The target is the copper chaperone PCu(A)C from Alphaproteobacteria: MKITILATALTLWPFFASADVTISDGWARASILASRPAAAYLTLTSNQSDQLVAITTPIAGNVTIHAVETDNDGVSRMVEVDGLDLPSGEPVTLAPGSMHLMLMGLSEKLEEGTYLPLTMTFASGARMEVSLPVLGPGAMGPQEEQP

The starting design is a 77-residue minibinder: PPFFSPEGPFSDEEIRILTEYGAKIARERGVELSERDREELFESLRRDIGPYWDSTDFPDAAVRRFVRVWLERKRRQ

This is the structural model for those sequences.
Amino acid sequence: MKITILATALTLWPFFASADVTISDGWARASILASRPAAAYLTLTSNQSDQLVAITTPIAGNVTIHAVETDNDGVSRMVEVDGLDLPSGEPVTLAPGSMHLMLMGLSEKLEEGTYLPLTMTFASGARMEVSLPVLGPGAMGPQEEQP
Amino acid sequence: PPFFSPEGPFSDEEIRILTEYGAKIARERGVELSERDREELFESLRRDIGPYWDSTDFPDAAVRRFVRVWLERKRRQ
């Protein structure tokens, strides 16, 4: 007579560390002047509709999102956006010439070969911490620096 | 504002930093700047770079264009 008592140890519950938001192709451009803003770029994909509403880092006083807008006269300009909409399952790309994170009030310049820590907060209440590689001051993407 | 405005013209401290960055760019192009050359570059940058600095995040591109043209003028002298 075998009595198998499975005391299932639920103590090995995988933490819900799987983010609803995935970050890819993240990077920052090395600074030449700490007294001027720096830029960072990434691609965000959320499996649920969400919105990036705040970004912080210990090395900047403020982080904002800027996008290119073209008016009815065909004039393009960079404008600050209040939040970045993340449609469910659709990658949203910040890249040179389209959108970027603007880091203002740097306490130190971004050095090539270091990492930029960011904390991102979403309208859903999700919070993410990431470290972006800092590339050369003329970089256009993570694969190659192109002056 | 529709563009992120620069904080106005570059200060002398900022121009000094851009001058040293410009010397690095010259070295990449095979030109080692003397102290006199760096002084000339500093004065040229201070005079001519400010109003055209793009408010986007590319001081590298602006300084590279400036140094390339500046080296060409210097070579013709």
């Amino acid at each position: 007579m075998k009595i198998t008592i499975l005391a299932t140890a639920l103590t090995l519950w995988p933490f819900f560390a799987s983010a609803d938001v995935t970050i890819s192709d993240g990077w920052a451009r090395a600074s030449i002047l700490a007294s001027r803003p720096a830029a960072a770029y990434l691609t965000l994909t959320s499996n649920q509709s969400d919105q990036l509403v705040a970004i912080t880092t210990p090395i900047a006083g403020n982080v904002t999102i800027h996008a290119v807008e073209t008016d009815n006269d065909g004039v393009s300009r960079m404008v600050e956006v209040d939040g970045l909409d993340l449609p469910s399952g659709e990658p949203v790309t910040l890249a040179p010439g389209s959108m970027h994170l603007m880091l203002m009030g740097l306490s130190e310049k971004l050095e090539e070969g270091t990492y930029l820590p960011l904390t991102m907060t979403f309208a859903s209440g999700a919070r993410m911490e990431v470290s972006l590689p800092v590339l050369g001051p003329g970089a256009m993407g993570p694969q190659e620096e192109q002056p | 504002p529709p563009f992120f405005s620069p904080e106005g013209p570059f200060s002398d401290e900022e121009i000094r930093i851009l001058t040293e960055y410009g010397a690095k760019i010259a070295r990449e192009r095979g030109v080692e700047l003397s102290e006199r050359d760096r002084e000339e570059l500093f004065e040229s940058l201070r005079r001519d770079i400010g109003p055209y600095w793009d408010s986007t995040d590319f001081p590298d591109a602006a300084v590279r264009r400036f140094v390339r043209v500046w080296l060409e003028r210097k070579r013709r002298q």

The site centers on a target loop carrying Ile32, Leu33, Ser35, Arg36 and Pro37. Beside it lie strands bearing Arg29, Met78, His100 and Met102, and another loop with Pro137, Gly138 and Met140. The binder meets this surface with its N-terminal loop, its first helix, and the stretch from the end of helix 2 into helix 3. All structures and outcomes here are computed, and none has been checked by experiment.

The first candidate is Asp57Ile, in the binder loop between helices 2 and 3, where the aspartate only grazes the target's Arg29. The predicted effect is positive. The binder shifts, and Ile57 makes a backbone hydrogen bond to Arg29 while resting against the target's Met102. A nonpolar side chain probably suits that methionine surface better than a carboxylate. This becomes the working design.

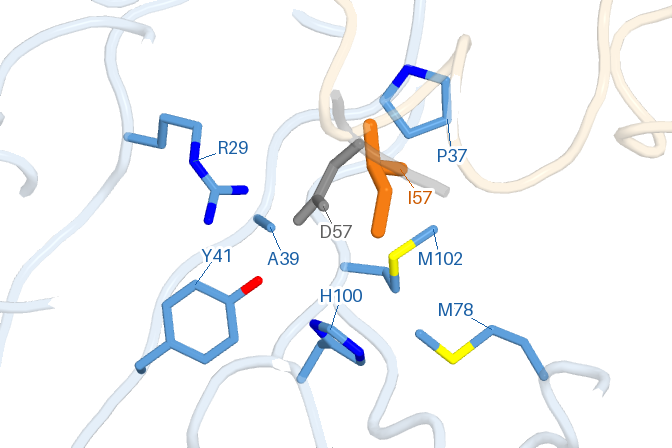
Asp57Ile near the target's Arg29 and Met102, with the old side chain gray, the new one orange and target residues blue. Each close-up shows one of several predicted models, with close polar atoms joined by dashes; the text follows the consensus of the predictions, so the two can differ.

Next, Glu7Phe comes with Glu14Gln. The binder's Glu7, in the N-terminal loop, lies against the target's Arg36 and Pro37, while Glu14, in helix 1, touches Leu33, hydrogen-bonds to Ser35 and forms a salt bridge with Arg36. The predicted effect is strongly negative. Phe7 adds contact with the target's Met104 and Gln14 keeps the hydrogen bond, but the salt bridge is gone. Losing acidic groups around an arginine is a plausible cause, though neither substitution is tested alone.

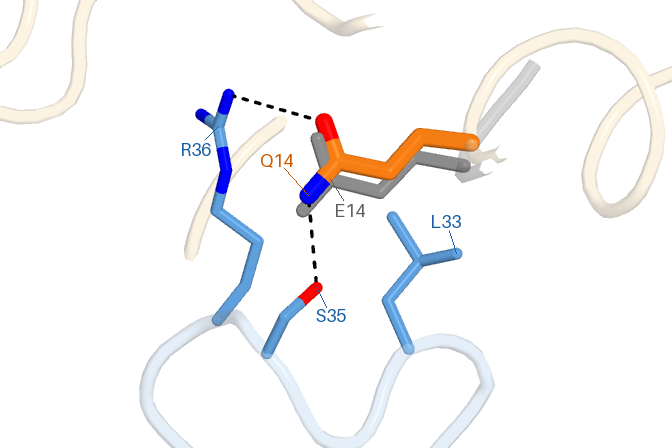
Glu14Gln with the target's Leu33, Ser35 and Arg36.

Ile57Leu reshapes the side chain that rests on the target's Met102. Here the predicted effect is neutral. Leucine keeps the backbone bond and also reaches the target's Pro37, Met78 and His100, but the wider contact brings no gain, so isoleucine stays.

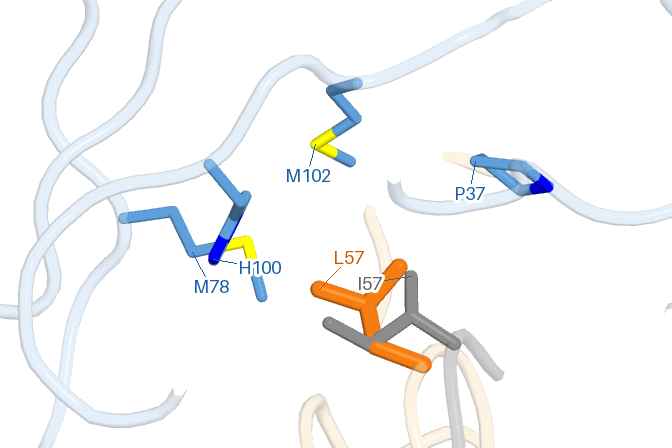
Ile57Leu among the target's Pro37, Met78, His100 and Met102.

Phe10Thr and Phe58Leu replace two aromatics in binder loops. Phe10 leans on the target's Leu33 and Arg36, and Phe58 on Arg29, Gly138 and Met140. Together their predicted effect is negative. In a shifted pose, Thr10 just brushes Arg36 and Leu58 retains only Met140. Either loss of packing could be responsible.

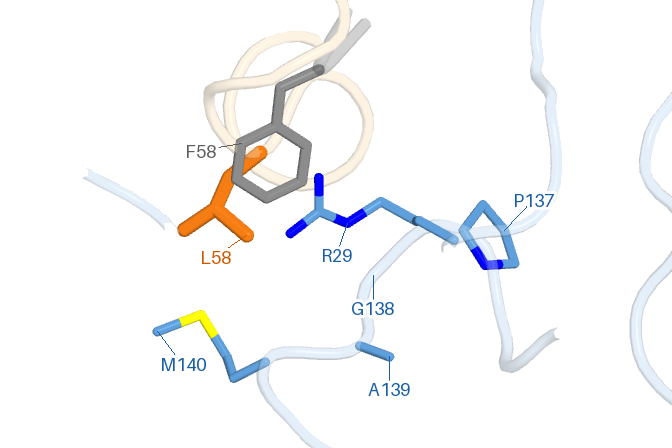
Phe58Leu beside the target's Arg29, Gly138 and Met140.

Ser5Trp puts a large ring in the N-terminal loop, where serine hardly reaches the target's Arg36. The prediction is essentially unchanged. Trp5 spreads over the target's Pro37, Met102 and Met104, while the binder's Glu7 comes off Pro37, perhaps offsetting the gain. The serine is kept.

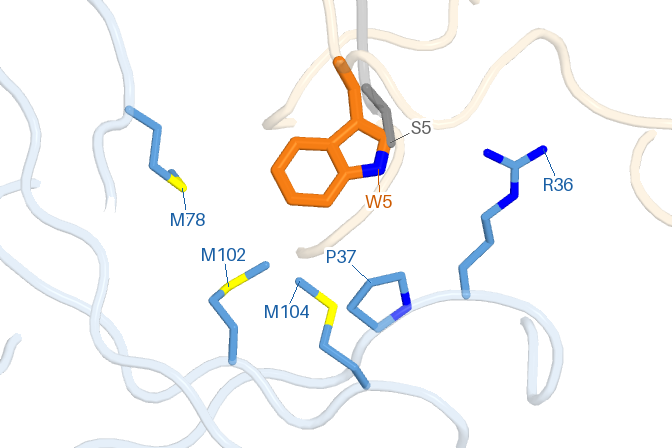
Ser5Trp with the target's Arg36, Pro37, Met102 and Met104.

Glu7Arg and Ile57Pro alter a contact with the target's Arg36 and Pro37, and the residue that engages Arg29 and Met102. This pair has a large negative predicted effect. Arg7 scarcely meets Arg36, and Pro57 settles against the target's Pro37, Ala38, Ala39 and His100 as the binder moves, losing the bond to Arg29. Repulsion between the arginines may contribute, as may proline's rigid backbone and missing amide hydrogen.

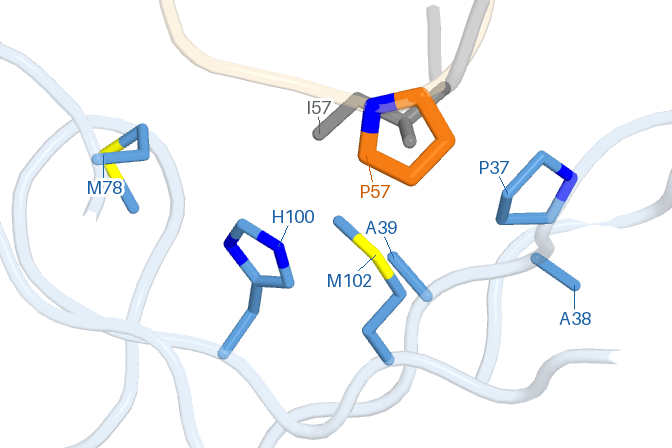
Ile57Pro near the target's Pro37, Ala38, Ala39 and His100.

Phe10Asn, on its own, replaces the ring lying across the target's Leu33 and Arg36. The predicted effect is sharply negative, and the binder can no longer be placed reliably. A small polar amide presumably cannot cover the leucine and the arginine's aliphatic stem as a ring does, which makes Phe10 a suspect in the earlier Phe10Thr pair too.

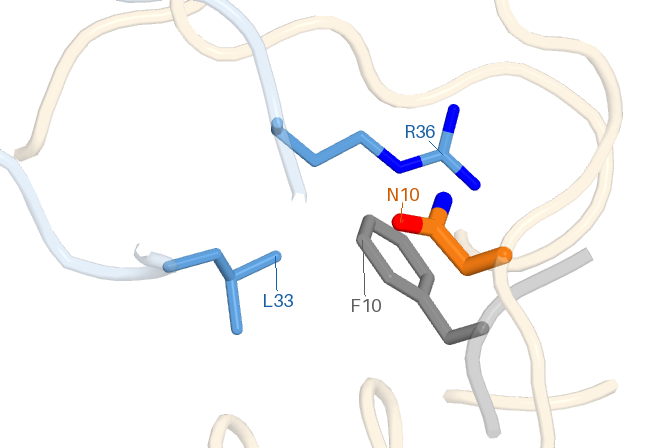
Phe10Asn with the target's Leu33 and Arg36.

Ile57Asp restores the original residue at the Arg29 and Met102 contact, alongside Asp60Glu in helix 3, where the aspartate touches the target's Pro137 and Gly138. The net predicted effect is neutral. The pose changes and Asp57 is left with a faint contact to the target's Met78, while Glu60 reaches Ser31, Ile32 and Pro137 and hydrogen-bonds to the Ile32 backbone. The longer acid may compensate for the lost isoleucine, but neither substitution is retained.

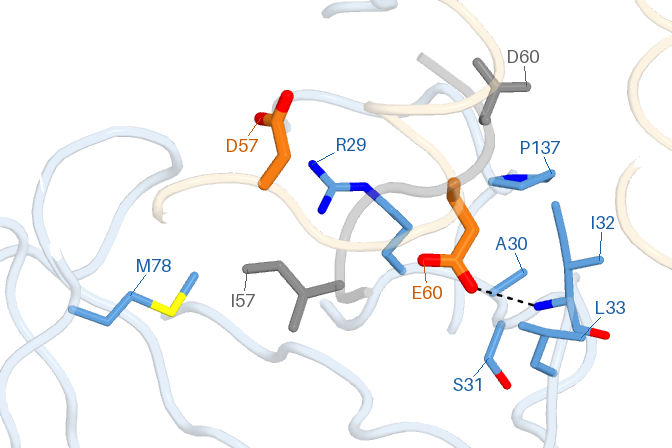
Asp60Glu and Ile57Asp with the target's Arg29, Ser31, Ile32, Met78 and Pro137.

Ile57Trp brings much more bulk to the spot beside the target's Arg29 and Met102. Its predicted effect is negligible. Tryptophan keeps the Met102 contact without the backbone bond, suggesting that this position accepts nonpolar side chains of quite different sizes.

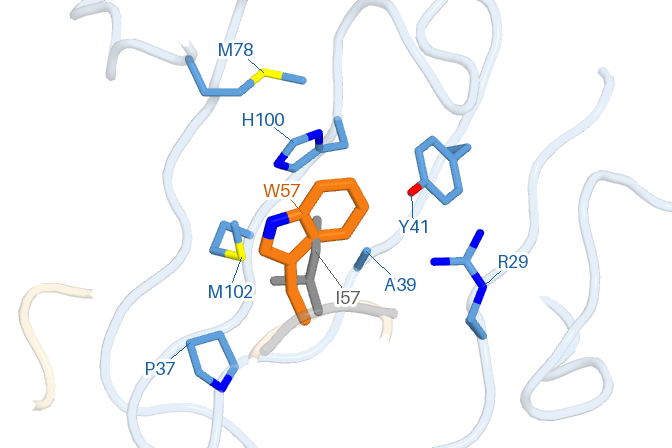
Ile57Trp near the target's Arg29, His100 and Met102.

Phe58Asn exchanges the ring touching the target's Arg29, Gly138 and Met140 for a small amide. For this candidate the predicted effect is positive. Asn58 touches only Met140, but the binder resettles: Glu7 gains a backbone hydrogen bond to the target's Arg36, Trp53 meets Leu33, and Ser55 hydrogen-bonds to the Pro37 backbone. The benefit may therefore come from how the whole binder sits. Asn58 joins Ile57 in the working design.

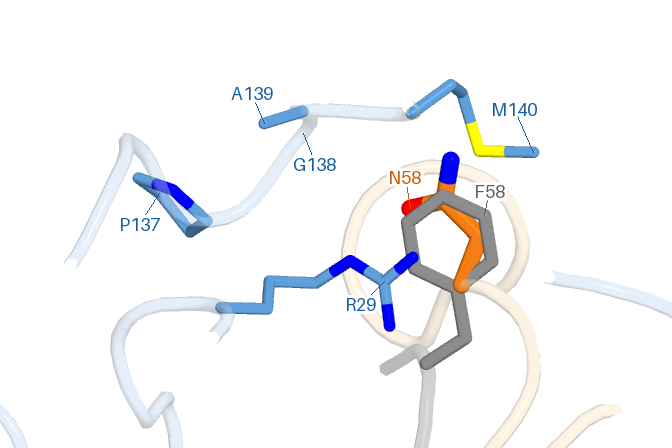
Phe58Asn beside the target's Arg29, Gly138 and Met140.

Ser55Gln lengthens the helix 2 residue that now touches and hydrogen-bonds to the target's Pro37. The predicted effect is neutral. Gln55 finds no lasting partner, while the shifted pose brings the binder's Phe4 to the target's Met78 and Ile57 to His100. The serine's bond appears dispensable, although the working design stays as it is.

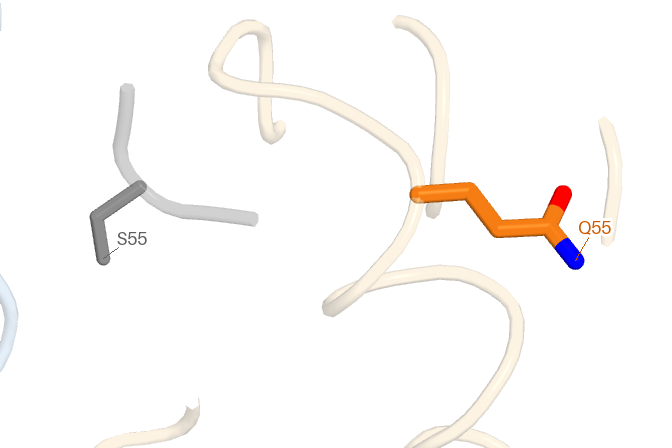
Ser55Gln, with the old binder laid onto the new pose and no target residue close enough to draw.

Glu14Trp replaces the helix 1 acid that engages the target's Leu33, Ser35 and Arg36. A strongly negative predicted effect follows, with no dependable placement of the binder. Tryptophan cannot pair with the arginine's charge and may also crowd the loop.

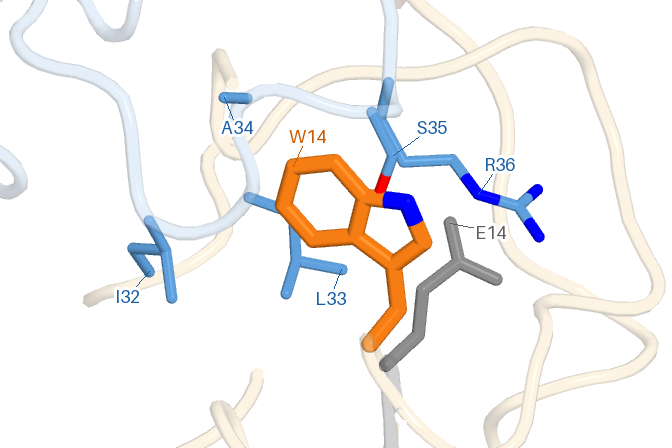
Glu14Trp laid onto the earlier design's pose, with the target's Leu33, Ser35 and Arg36.

Ser55Ile and Asp60Trp change the contacts with the target's Pro37 and with Pro137 and Gly138, respectively. Their predicted effect is heavily negative. Ile55 makes no stable contact, while Trp60 lies against the target's Arg29, Ile32 and Pro137 and hydrogen-bonds to the Ala30 backbone. The binder moves, and Phe10 loses the target's Leu33. That displacement may outweigh the new contacts, though it cannot be assigned to either substitution.

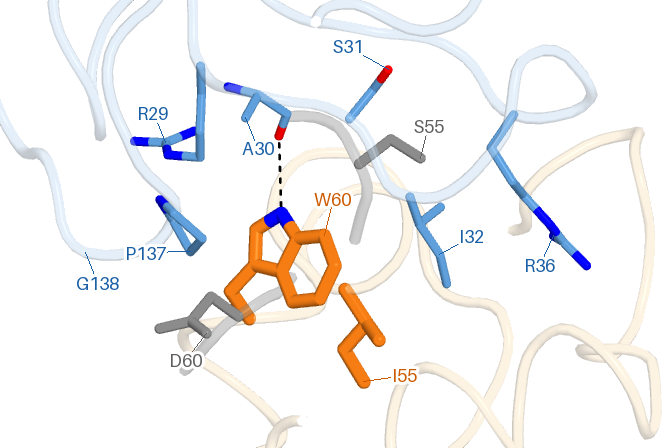
Asp60Trp and Ser55Ile with the target's Arg29, Ala30, Ile32 and Pro137.

Ile57Leu returns in the Asn58 background, where the isoleucine's only steady contact is its backbone bond to the target's Arg29. The predicted effect is neutral. Leu57 adds the target's Ala39, His100 and Met102, but the hydrogen bonds from the binder's Glu7 and Ser55 disappear, possibly an even trade. Isoleucine remains.

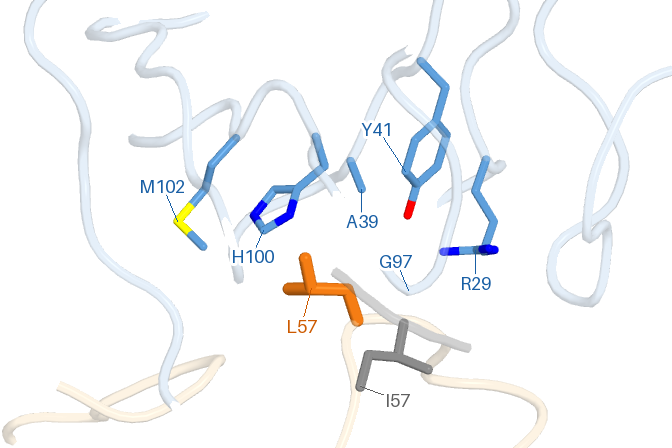
Ile57Leu with the target's Arg29, Ala39, His100 and Met102.

Glu14Phe places a different aromatic at the acid that bonds to the target's Ser35 and Arg36. The predicted effect is severely negative, and no trustworthy pose emerges. Glutamine, tryptophan and phenylalanine all lack the negative charge, so the missing salt bridge is the simplest shared explanation.

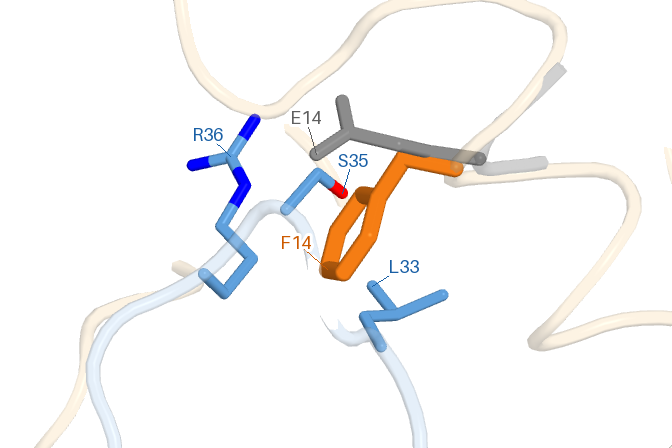
Glu14Phe laid onto the earlier design's pose, with the target's Leu33, Ser35 and Arg36.

Glu7Lys is paired with Asn58His. Glu7 has its backbone bond to the target's Arg36 and touches Pro37, while Asn58 touches Met140. The combination has a negative predicted effect. Lys7 is almost out of contact with Arg36, His58 recovers the target contacts that phenylalanine had, and the binder's Ser55 leaves Pro37. A positive charge near Arg36 or the return of a ring at 58 could each account for this.

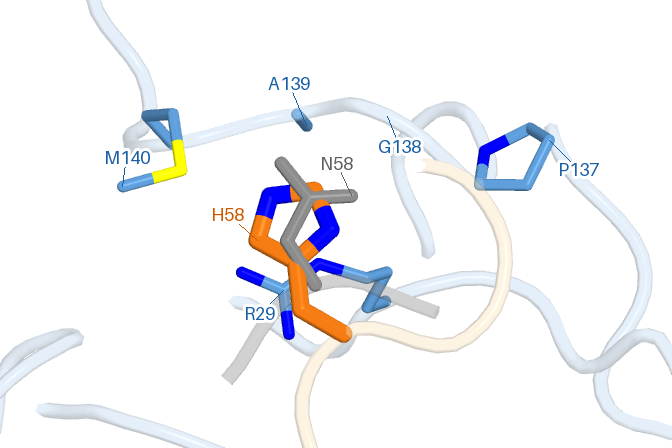
Asn58His beside the target's Arg29, Gly138 and Met140.

Ser55Ala and Pro59Gly trim the serine bonded to the target's Pro37 and a helix 3 proline that lightly touches Arg29 and Ile32. The predicted effect is positive. Neither new residue makes appreciable contact, but the pose shifts and the binder's Ile57 now nestles against the target's Pro37, Ala38 and Ala39. Smaller neighbors and a more flexible backbone may let it seat better. Both substitutions are carried forward, with their separate contributions unknown.

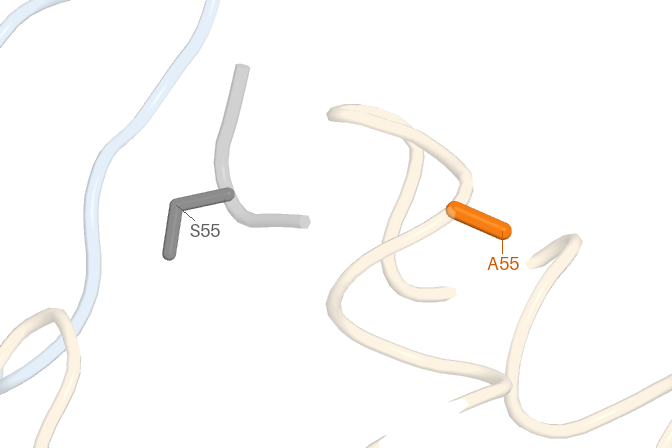
Ser55Ala, with the old binder laid onto the new pose and no target residue near enough to show.

The best design overall combines Ser55Ala, Asp57Ile, Phe58Asn and Pro59Gly. It is predicted to be far better than the start, with a confidently modelled interface.

Its sequence is: PPFFSPEGPFSDEEIRILTEYGAKIARERGVELSERDREELFESLRRDIGPYWDATINGDAAVRRFVRVWLERKRRQ

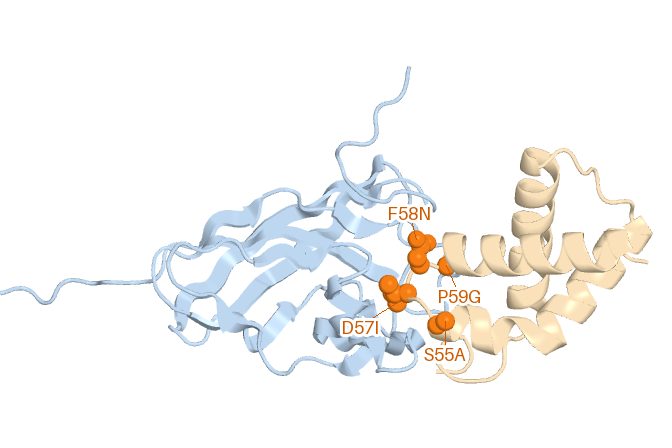
The final complex, with the target pale blue, the binder pale orange and side chains that differ from the start as orange spheres.

Against this target, the predictions favor a firm hold on the loop from Ile32 to Arg36. The binder's Glu14 supplies an acid for Arg36 and a hydrogen bond to Ser35, and Phe10 supplies a ring across Leu33 and Arg36. Around them, the binder's Ile17, Leu18 and Trp53 cover Leu33, Tyr21 meets Ile32, and Gly8 and Pro9 make backbone bonds to Arg36, though none of these was varied.

The predictions also favor a nonpolar residue at binder position 57, where isoleucine ends up against the target's Pro37, Ala38, Ala39, His100 and Met102. It does best with small neighbors: asparagine at 58, now beside the target's Arg29, and alanine with glycine at 55 and 59. Asp60 maintains the contact with the target's Pro137 and Gly138. The clearest things to avoid are removing the acid at 14 and putting a small polar residue at 10. A positive charge at 7, proline at 57 and tryptophan at 60 are also suspect, though each was tried only in combination. Extra contact area alone repeatedly brings no predicted gain.